A nanobody against a luciferase family protein

An aspartate sits among the small and greasy side chains of a largely helical patch on a luciferase family protein from Actinomycetes, our target here. Every structure and binding change below comes from computation, and none has been measured.

The target sequence: MSDDHGDVLWEAFVIALLAVGPVAERRSRYGDKPALFTASREIAHMEAPGVIDLRITRAGWRQVQEHFSGDPAVRRDPSRRDWIELHVSSSADLDRLGGLLAAALAANS

The starting nanobody: QVQLQESGGGLVQAGGSLRLSCAASGSTFNIKVMGWYRQAPGKQRELVAHSVSDGRTRYADSVKGRFTISRDNAKNTVYLQMNSLKPEDTAVYYCNAHKFSSPIRLEQYWGQGTQVTVSS

The predicted pose of the binder on its target:
Amino acid sequence: MSDDHGDVLWEAFVIALLAVGPVAERRSRYGDKPALFTASREIAHMEAPGVIDLRITRAGWRQVQEHFSGDPAVRRDPSRRDWIELHVSSSADLDRLGGLLAAALAANS
Amino acid sequence: QVQLQESGGGLVQAGGSLRLSCAASGSTFNIKVMGWYRQAPGKQRELVAHSVSDGRTRYADSVKGRFTISRDNAKNTVYLQMNSLKPEDTAVYYCNAHKFSSPIRLEQYWGQGTQVTVSS
Repeated sequence: MSDDHGDVLWEAFVIALLAVGPVAERRSRYGDKPALFTASREIAHMEAPGVIDLRITRAGWRQVQEHFSGDPAVRRDPSRRDWIELHVSSSADLDRLGGLLAAALAANS
Repeated sequence: QVQLQESGGGLVQAGGSLRLSCAASGSTFNIKVMGWYRQAPGKQRELVAHSVSDGRTRYADSVKGRFTISRDNAKNTVYLQMNSLKPEDTAVYYCNAHKFSSPIRLEQYWGQGTQVTVSS
């Protein structure tokens, strides 16, 4: 309710991930924020409107970095090893990132 | 490469019911998510409900308990049963589908929309 645009973007992200594979929405282990889980692992949460942390793992990132390292929506801090930060402004960003989302789900299955 | 065809919209009195249908045709293999959005005049398009091919469903809070989404995967068709309709449900309802168009790209498909008008 406090940011309808951020809620719309999170919903778009959830739908994009559901197109890839099974995830469940729960509250994050890292605070009072929406998150997505595989069977036993949190793989994504929204830090701020349109800012989503995604657990890609180092190995998963290595598989896809040639396609995604230059994407303006993708922010990687090497010190965070397993996580990347997505800066999403529209559902079109999520469509473009489909392979990245698939790699993240595969890495956390 | 996917065409979505909606049906079932119309005019209904408050408290009434309607059932929307959306059939997907074309390259329908691997459609993963199908669902319904709506847009009232002057408002942003909003999610109403979606159904994942594995059977899971989600609803907007404003329609929970009144609307039910169901899916026939064999026919690539999604349905929206709308009960206890209110004037605020008046909108154009759009069918949406998601699939991978390539190994690295998702793609969305949209229907043309069907008008639902709820009179008091």

Numbering runs sequentially along each chain, with no antibody scheme. The nanobody's CDR1 and CDR2 loops lie along the target's Val14 to Glu25, while CDR3 reaches across to its Asp95, Gly98 and Gly99. Every swap is in the nanobody, and each variant is built on and compared with the template, the best design so far.

What does swapping valine 33 to glutamate and isoleucine 104 to proline do to the interaction? It is predicted to loosen it greatly, with no reliable pose. Val33 in CDR1 rests on the target's Leu18 and Ala19, a poor home for a charge. Ile104 in CDR3 shares a backbone hydrogen bond with the target's Gly99, which proline, lacking an amide hydrogen, might disrupt.

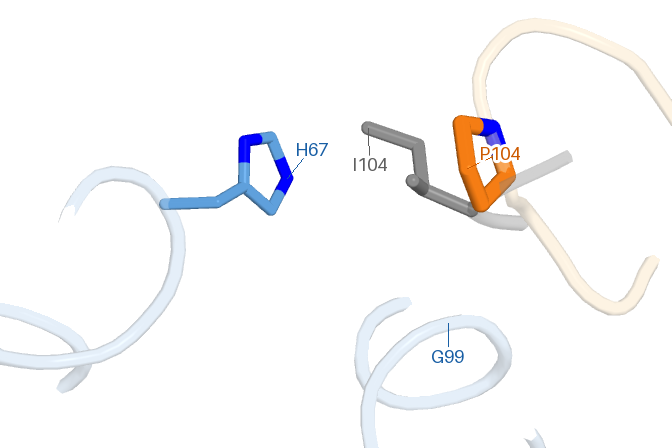
Isoleucine 104 to proline near the target's His67 and Gly99, with the old side chain gray, the new one orange and target residues blue. Each close-up shows one of several predicted models, with close polar atoms joined by dashes; some don't hold up in repeat predictions, and the text doesn't count them.

Does changing lysine 32 to leucine and histidine 98 to arginine make binding tighter or looser? Much looser, the model predicts, and placement is uncertain. Lys32 in CDR1 touches the target's Ala19, and His98 in CDR3 touches its Ile15. That greasy surface may suit arginine poorly.

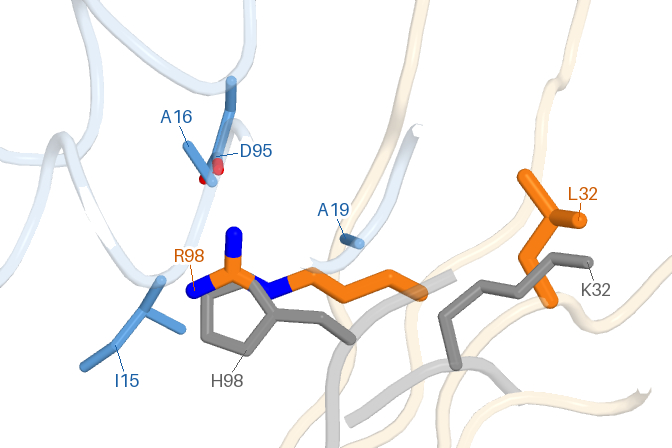
Histidine 98 to arginine and lysine 32 to leucine, with the target's Ile15, Ala19 and Asp95.

Does swapping arginine 56 to threonine and proline 103 to arginine reduce binding? Yes, sharply in the prediction, which finds no dependable fit. Arg56 in CDR2 lies against the target's Pro22 and hydrogen-bonds to its Val23 backbone, a long reach for threonine. Pro103 in CDR3 only grazes the target's Gly99, though its ring may shape the loop.

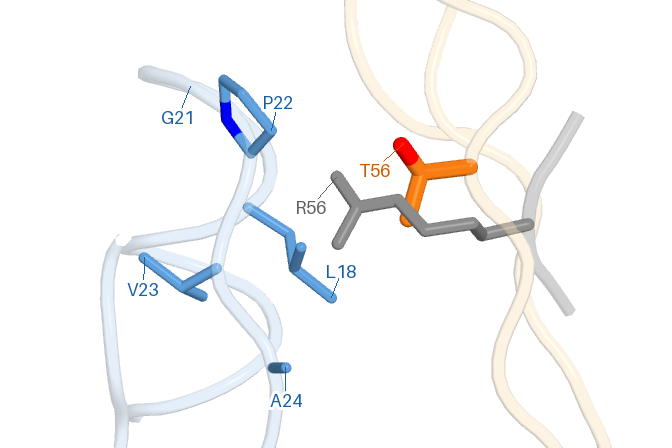
Arginine 56 to threonine, with the target's Pro22 and Val23.

What happens with lysine 32 to asparagine and histidine 98 to asparagine? The modelled interaction loosens greatly, and the pose is unreliable. Short, polar asparagines probably cover the target's Ala19 and Ile15 less well than the side chains they replace.

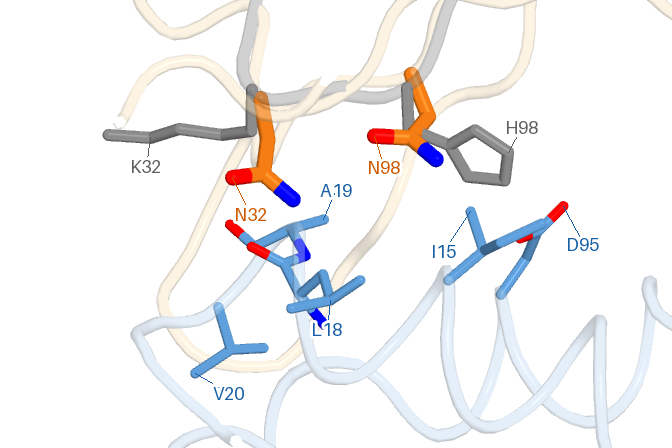
Histidine 98 and lysine 32 to asparagine, overlaid on the template's pose near the target's Ile15 and Ala19.

Is binding tighter or looser with lysine 32 to arginine, arginine 56 to proline, histidine 98 to tyrosine and phenylalanine 100 to leucine? Tighter, by prediction, and this becomes the template. Arg32 extends beyond the target's Ala19 to Val20 and Gly21, and hydrogen-bonds to its Leu18 backbone. Tyr98 spreads from the target's Ile15 onto Ala16, Ala19 and Asp95, hydrogen-bonding to the aspartate. These gains plausibly outweigh the losses, though no swap is isolated. Pro56 gives up the arginine's contacts, and Leu100 in CDR3 keeps the target's Gly98 but not Val20. The nanobody's Ile104 and Arg105 also lose packing against the target's Gly99 and Arg96, respectively.

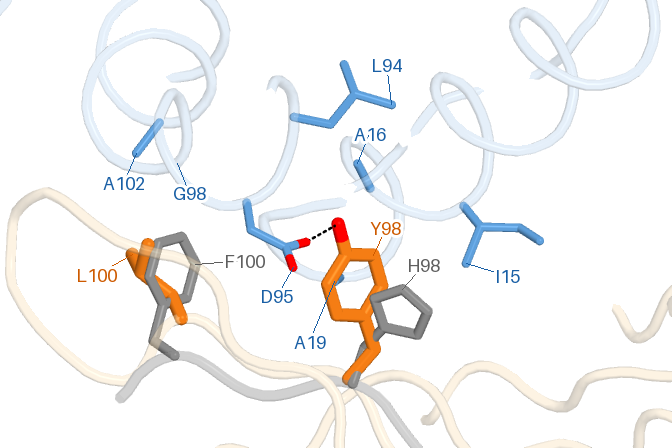
Histidine 98 to tyrosine and phenylalanine 100 to leucine, with the target's Ile15, Ala19, Asp95 and Gly98.

Do arginine 32 to leucine, valine 33 to isoleucine, tyrosine 98 to arginine and isoleucine 104 to threonine reduce binding? Yes, computed binding falls steeply, with no trustworthy pose. Leucine cannot make Arg32's side-chain hydrogen bond, and the ring at 98 is gone. Threonine may also unsettle position 104, where the template's isoleucine now leans on the target's His67 and bonds backbone to backbone with its Gly98 and Gly99.

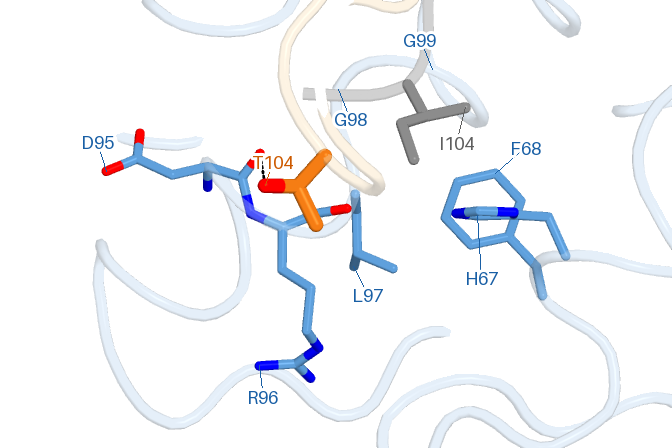
Isoleucine 104 to threonine, with the target's His67, Gly98 and Gly99.

What do arginine 32 to asparagine, tyrosine 98 to asparagine, proline 103 to glycine and glutamine 108 to arginine do? They loosen the predicted interaction. Asn32 retreats to the target's Ala19, hydrogen-bonding to its backbone, while Asn98 only brushes the target's Ile15 and Ala19. Gly103 stays peripheral. Arg108 in CDR3 gains a salt bridge to the target's Asp95, which may soften the loss.

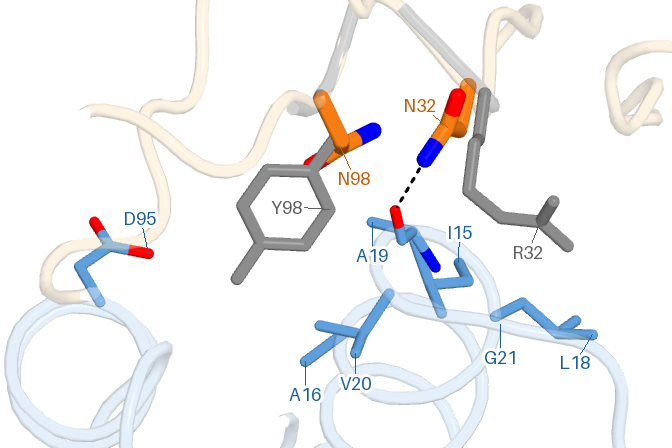
Arginine 32 and tyrosine 98 to asparagine, with the target's Ile15, Leu18, Ala19 and Asp95.

Does the variant with aspartate 54 to glutamate and tyrosine 98 to aspartate bind more tightly or more loosely? Far more loosely in the model, which cannot place it reliably. Asp54 in CDR2 hardly reaches the target's Pro22. The likelier culprit is an acid replacing the ring beside the target's own Asp95.

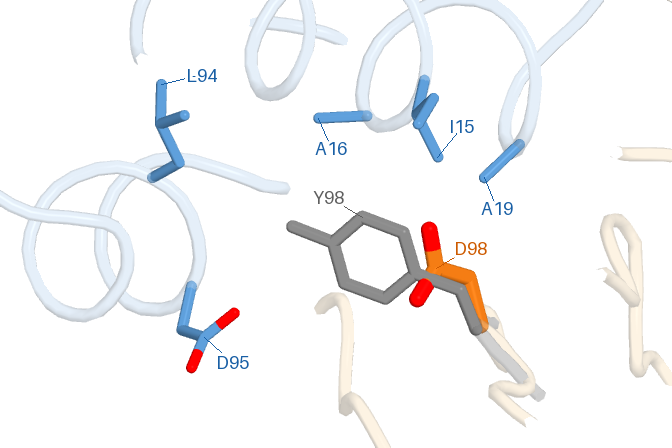
Tyrosine 98 to aspartate, with the target's Ile15, Ala19 and Asp95.

Do proline 103 to leucine and glutamine 108 to serine reduce binding? No, they are predicted to increase it, and both join the template. The contacts don't explain why. Leu103 skims the target's Gly99 as proline did, and Ser108 makes no lasting contact where glutamine brushed the target's Ser91 and Asp95. The nanobody's Tyr98 even loses its packing against that aspartate, though their hydrogen bond remains.

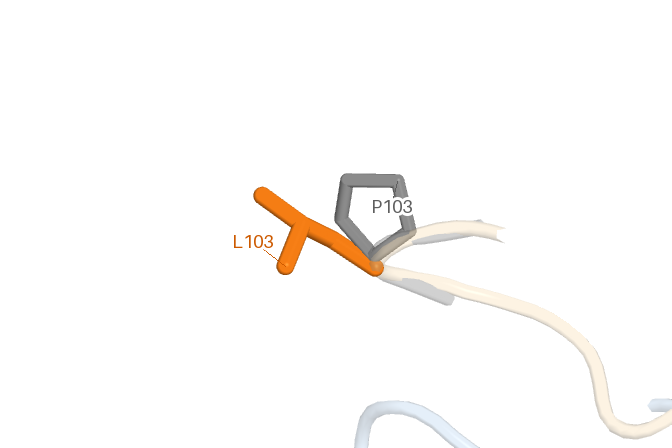
Proline 103 to leucine, with no target residue near enough to draw.

What comes of arginine 32 to tyrosine, tyrosine 98 to phenylalanine, leucine 103 to glycine and leucine 106 to phenylalanine? The computed interaction loosens greatly, leaving the pose in doubt. Phe98 lacks the hydroxyl that bonds to the target's Asp95. Leu106 in CDR3 nestles among the target's Ala16, Asp95 and Gly98, with a backbone hydrogen bond to the aspartate, and a ring may crowd that space.

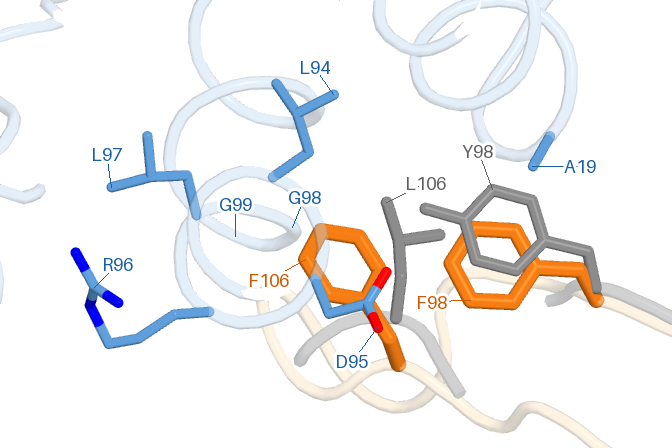
Leucine 106 and tyrosine 98 to phenylalanine, overlaid on the template's pose near the target's Ala19, Asp95 and Gly98.

Is binding tighter or looser with arginine 32 to leucine, valine 33 to alanine, tyrosine 98 to arginine and leucine 103 to glycine? Much looser, by prediction. Leu32 touches the target's Ala19 and Val20 but loses the hydrogen bond to its Leu18, and Ala33 no longer reaches that leucine. Arg98 keeps only the target's Ala19, forming no salt bridge with Asp95. Gly103 stays marginal, so the thinner cover on the helix is the likely cause.

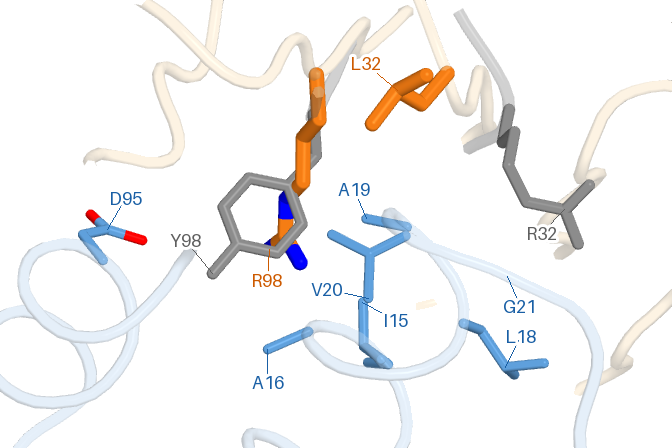
Tyrosine 98 to arginine and arginine 32 to leucine, with the target's Ile15, Leu18, Ala19 and Asp95.

Do arginine 32 to leucine, tyrosine 98 to glutamate, leucine 100 to phenylalanine and serine 108 to glutamine reduce binding? Yes, heavily in the model, with no convincing pose. The last two restore starting residues. The first two remove the side chains that hydrogen-bond to the target's Leu18 and Asp95, and glutamate may repel the latter.

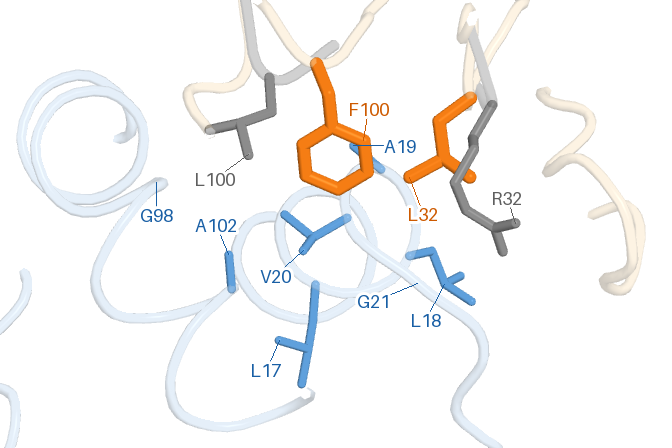
Arginine 32 to leucine and leucine 100 to phenylalanine, overlaid on the template's pose near the target's Leu18, Ala19 and Gly98.

What do leucine 100 to valine, leucine 103 to aspartate, arginine 105 to glycine and leucine 106 to asparagine do? They greatly loosen the predicted interaction, and no clear pose emerges. Leu100 and Leu106 both cover the target's Gly98, and shorter or polar replacements probably do so poorly. Arg105 has only glancing contacts, but glycine could make CDR3 floppier.

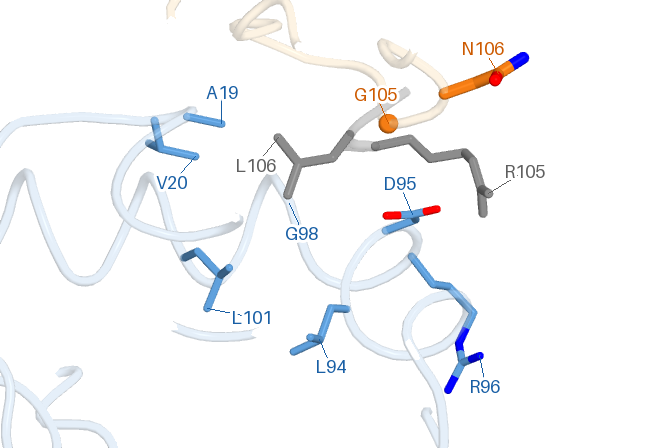
Leucine 106 to asparagine and arginine 105 to glycine, overlaid on the template's pose near the target's Asp95, Arg96 and Gly98.

Is binding tighter or looser with arginine 58 to serine, leucine 100 to isoleucine, leucine 103 to tryptophan and isoleucine 104 to valine? Far looser, the model says. Ile100 adds the target's Val20, Trp103 reaches its Val64 and bonds to its Gly99 backbone, and the nanobody's framework Leu47 meets the target's Glu11. But Ser58 in CDR2 loses arginine's salt bridges to the target's Glu11 and Glu25, and Val104 loses the target's His67 and the backbone bonds to its glycines. Those losses seem to dominate.

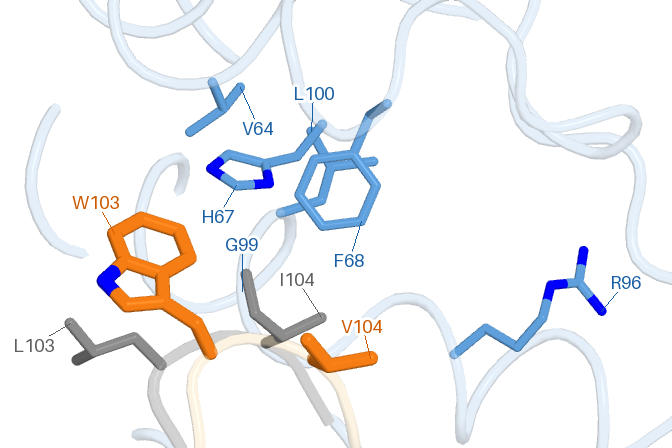
Isoleucine 104 to valine and leucine 103 to tryptophan, with the target's Val64, His67 and Gly99.

Do leucine 103 to isoleucine and leucine 106 to tyrosine reduce binding? Yes, predicted binding drops sharply, and the placement is doubtful. Position 103 has little contact to lose, so suspicion falls on fitting another ring into Leu106's spot between the target's Ala16 and Gly98.

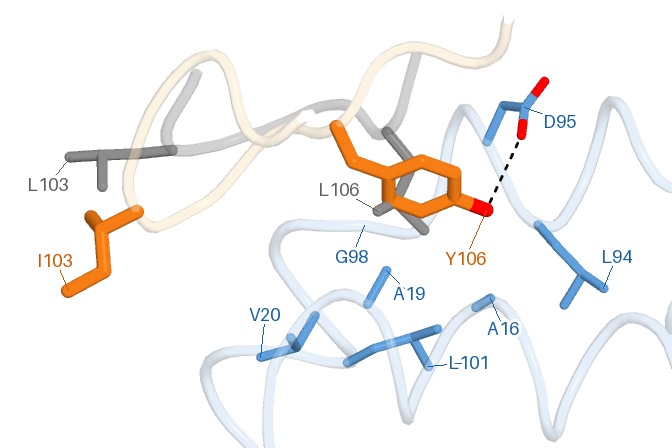
Leucine 106 to tyrosine and leucine 103 to isoleucine, with the target's Ala16, Asp95 and Gly98.

What do tyrosine 98 to phenylalanine and arginine 105 to alanine do? The modelled interaction loosens greatly. Phe98 keeps the target's Ile15 and Ala19 but loses Ala16 and the Asp95 hydrogen bond. Ala105 still touches only lightly, and the nanobody's Ile104 loses its backbone bond to the target's Gly98. The hydroxyl may matter, though Arg105 could also be supporting the loop.

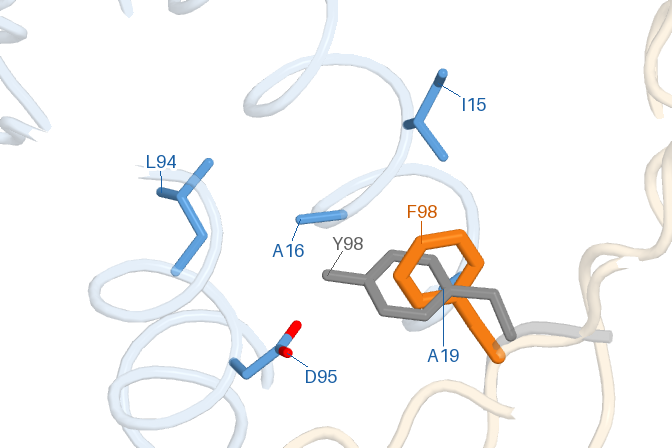
Tyrosine 98 to phenylalanine, with the target's Ile15, Ala16, Ala19 and Asp95.

Is binding tighter or looser with arginine 32 to leucine, valine 52 to isoleucine, tyrosine 98 to arginine and isoleucine 104 to serine? Much looser by computation, with no settled pose. The swaps at 32 and 98 have fared badly together before, and serine offers little to the target's His67. Any effect of enlarging Val52, which touches the target's Leu18 from CDR2, is obscured.

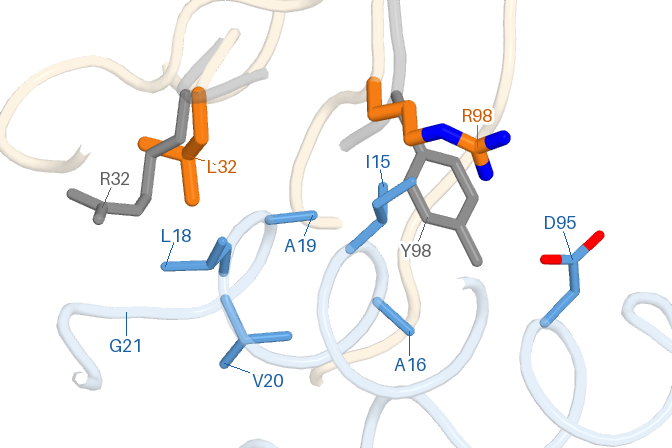
Tyrosine 98 to arginine and arginine 32 to leucine, overlaid on the template's pose near the target's Ile15, Leu18 and Asp95.

Do tyrosine 98 to histidine and leucine 103 to alanine reduce binding? Yes, by a large predicted margin. His98 keeps only the target's Ile15, giving up Ala16, Ala19 and the Asp95 hydrogen bond. Ala103 grazes the target's Gly99 as leucine did, so the smaller ring is the more visible explanation.

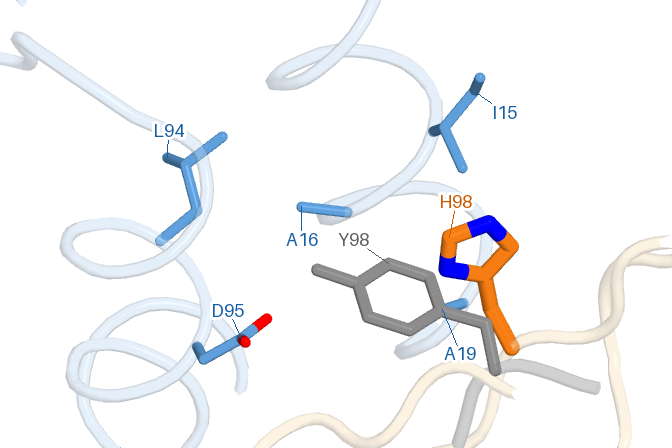
Tyrosine 98 to histidine, with the target's Ile15, Ala16, Ala19 and Asp95.

The best design overall carries Arg32, Pro56, Tyr98, Leu100, Leu103 and Ser108. It is predicted to bind far better than the start, with a confidently modelled interface.

Its sequence: QVQLQESGGGLVQAGGSLRLSCAASGSTFNIRVMGWYRQAPGKQRELVAHSVSDGPTRYADSVKGRFTISRDNAKNTVYLQMNSLKPEDTAVYYCNAYKLSSLIRLESYWGQGTQVTVSS

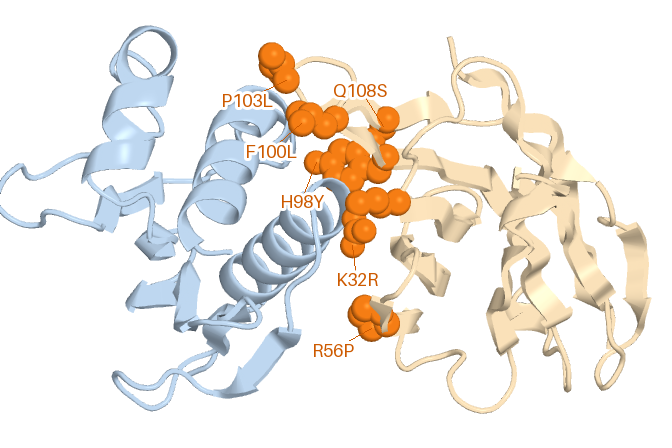
The final complex, with the target pale blue, the nanobody pale orange and side chains that differ from the start as orange spheres.

The predictions favor broad cover of the target's helix from Ile15 to Ala19, pinned by hydrogen bonds. On the nanobody, that means tyrosine at 98 to span this surface and reach the target's Asp95, and arginine at 32 to bond to its Leu18 backbone. The nanobody's Val33, Val52 and Pro56 supply compact nonpolar contact with that leucine, His50 covers the target's Ile15, and Arg58 pairs with its Glu11 and Glu25.

Across the site, the model favors aliphatic side chains in CDR3: Leu100 and Leu106 over the target's Gly98, and Ile104 against its His67, with backbone bonds from 104 to the target's glycines and from 106 to its Asp95. Leu103 and Ser108 come with a predicted gain that their contacts leave unexplained. Since the swaps always come in groups, each preference is an inference. The pattern argues against charged or smaller residues at 98, rings at 106, and shortening the side chains at 32, 58 or 104.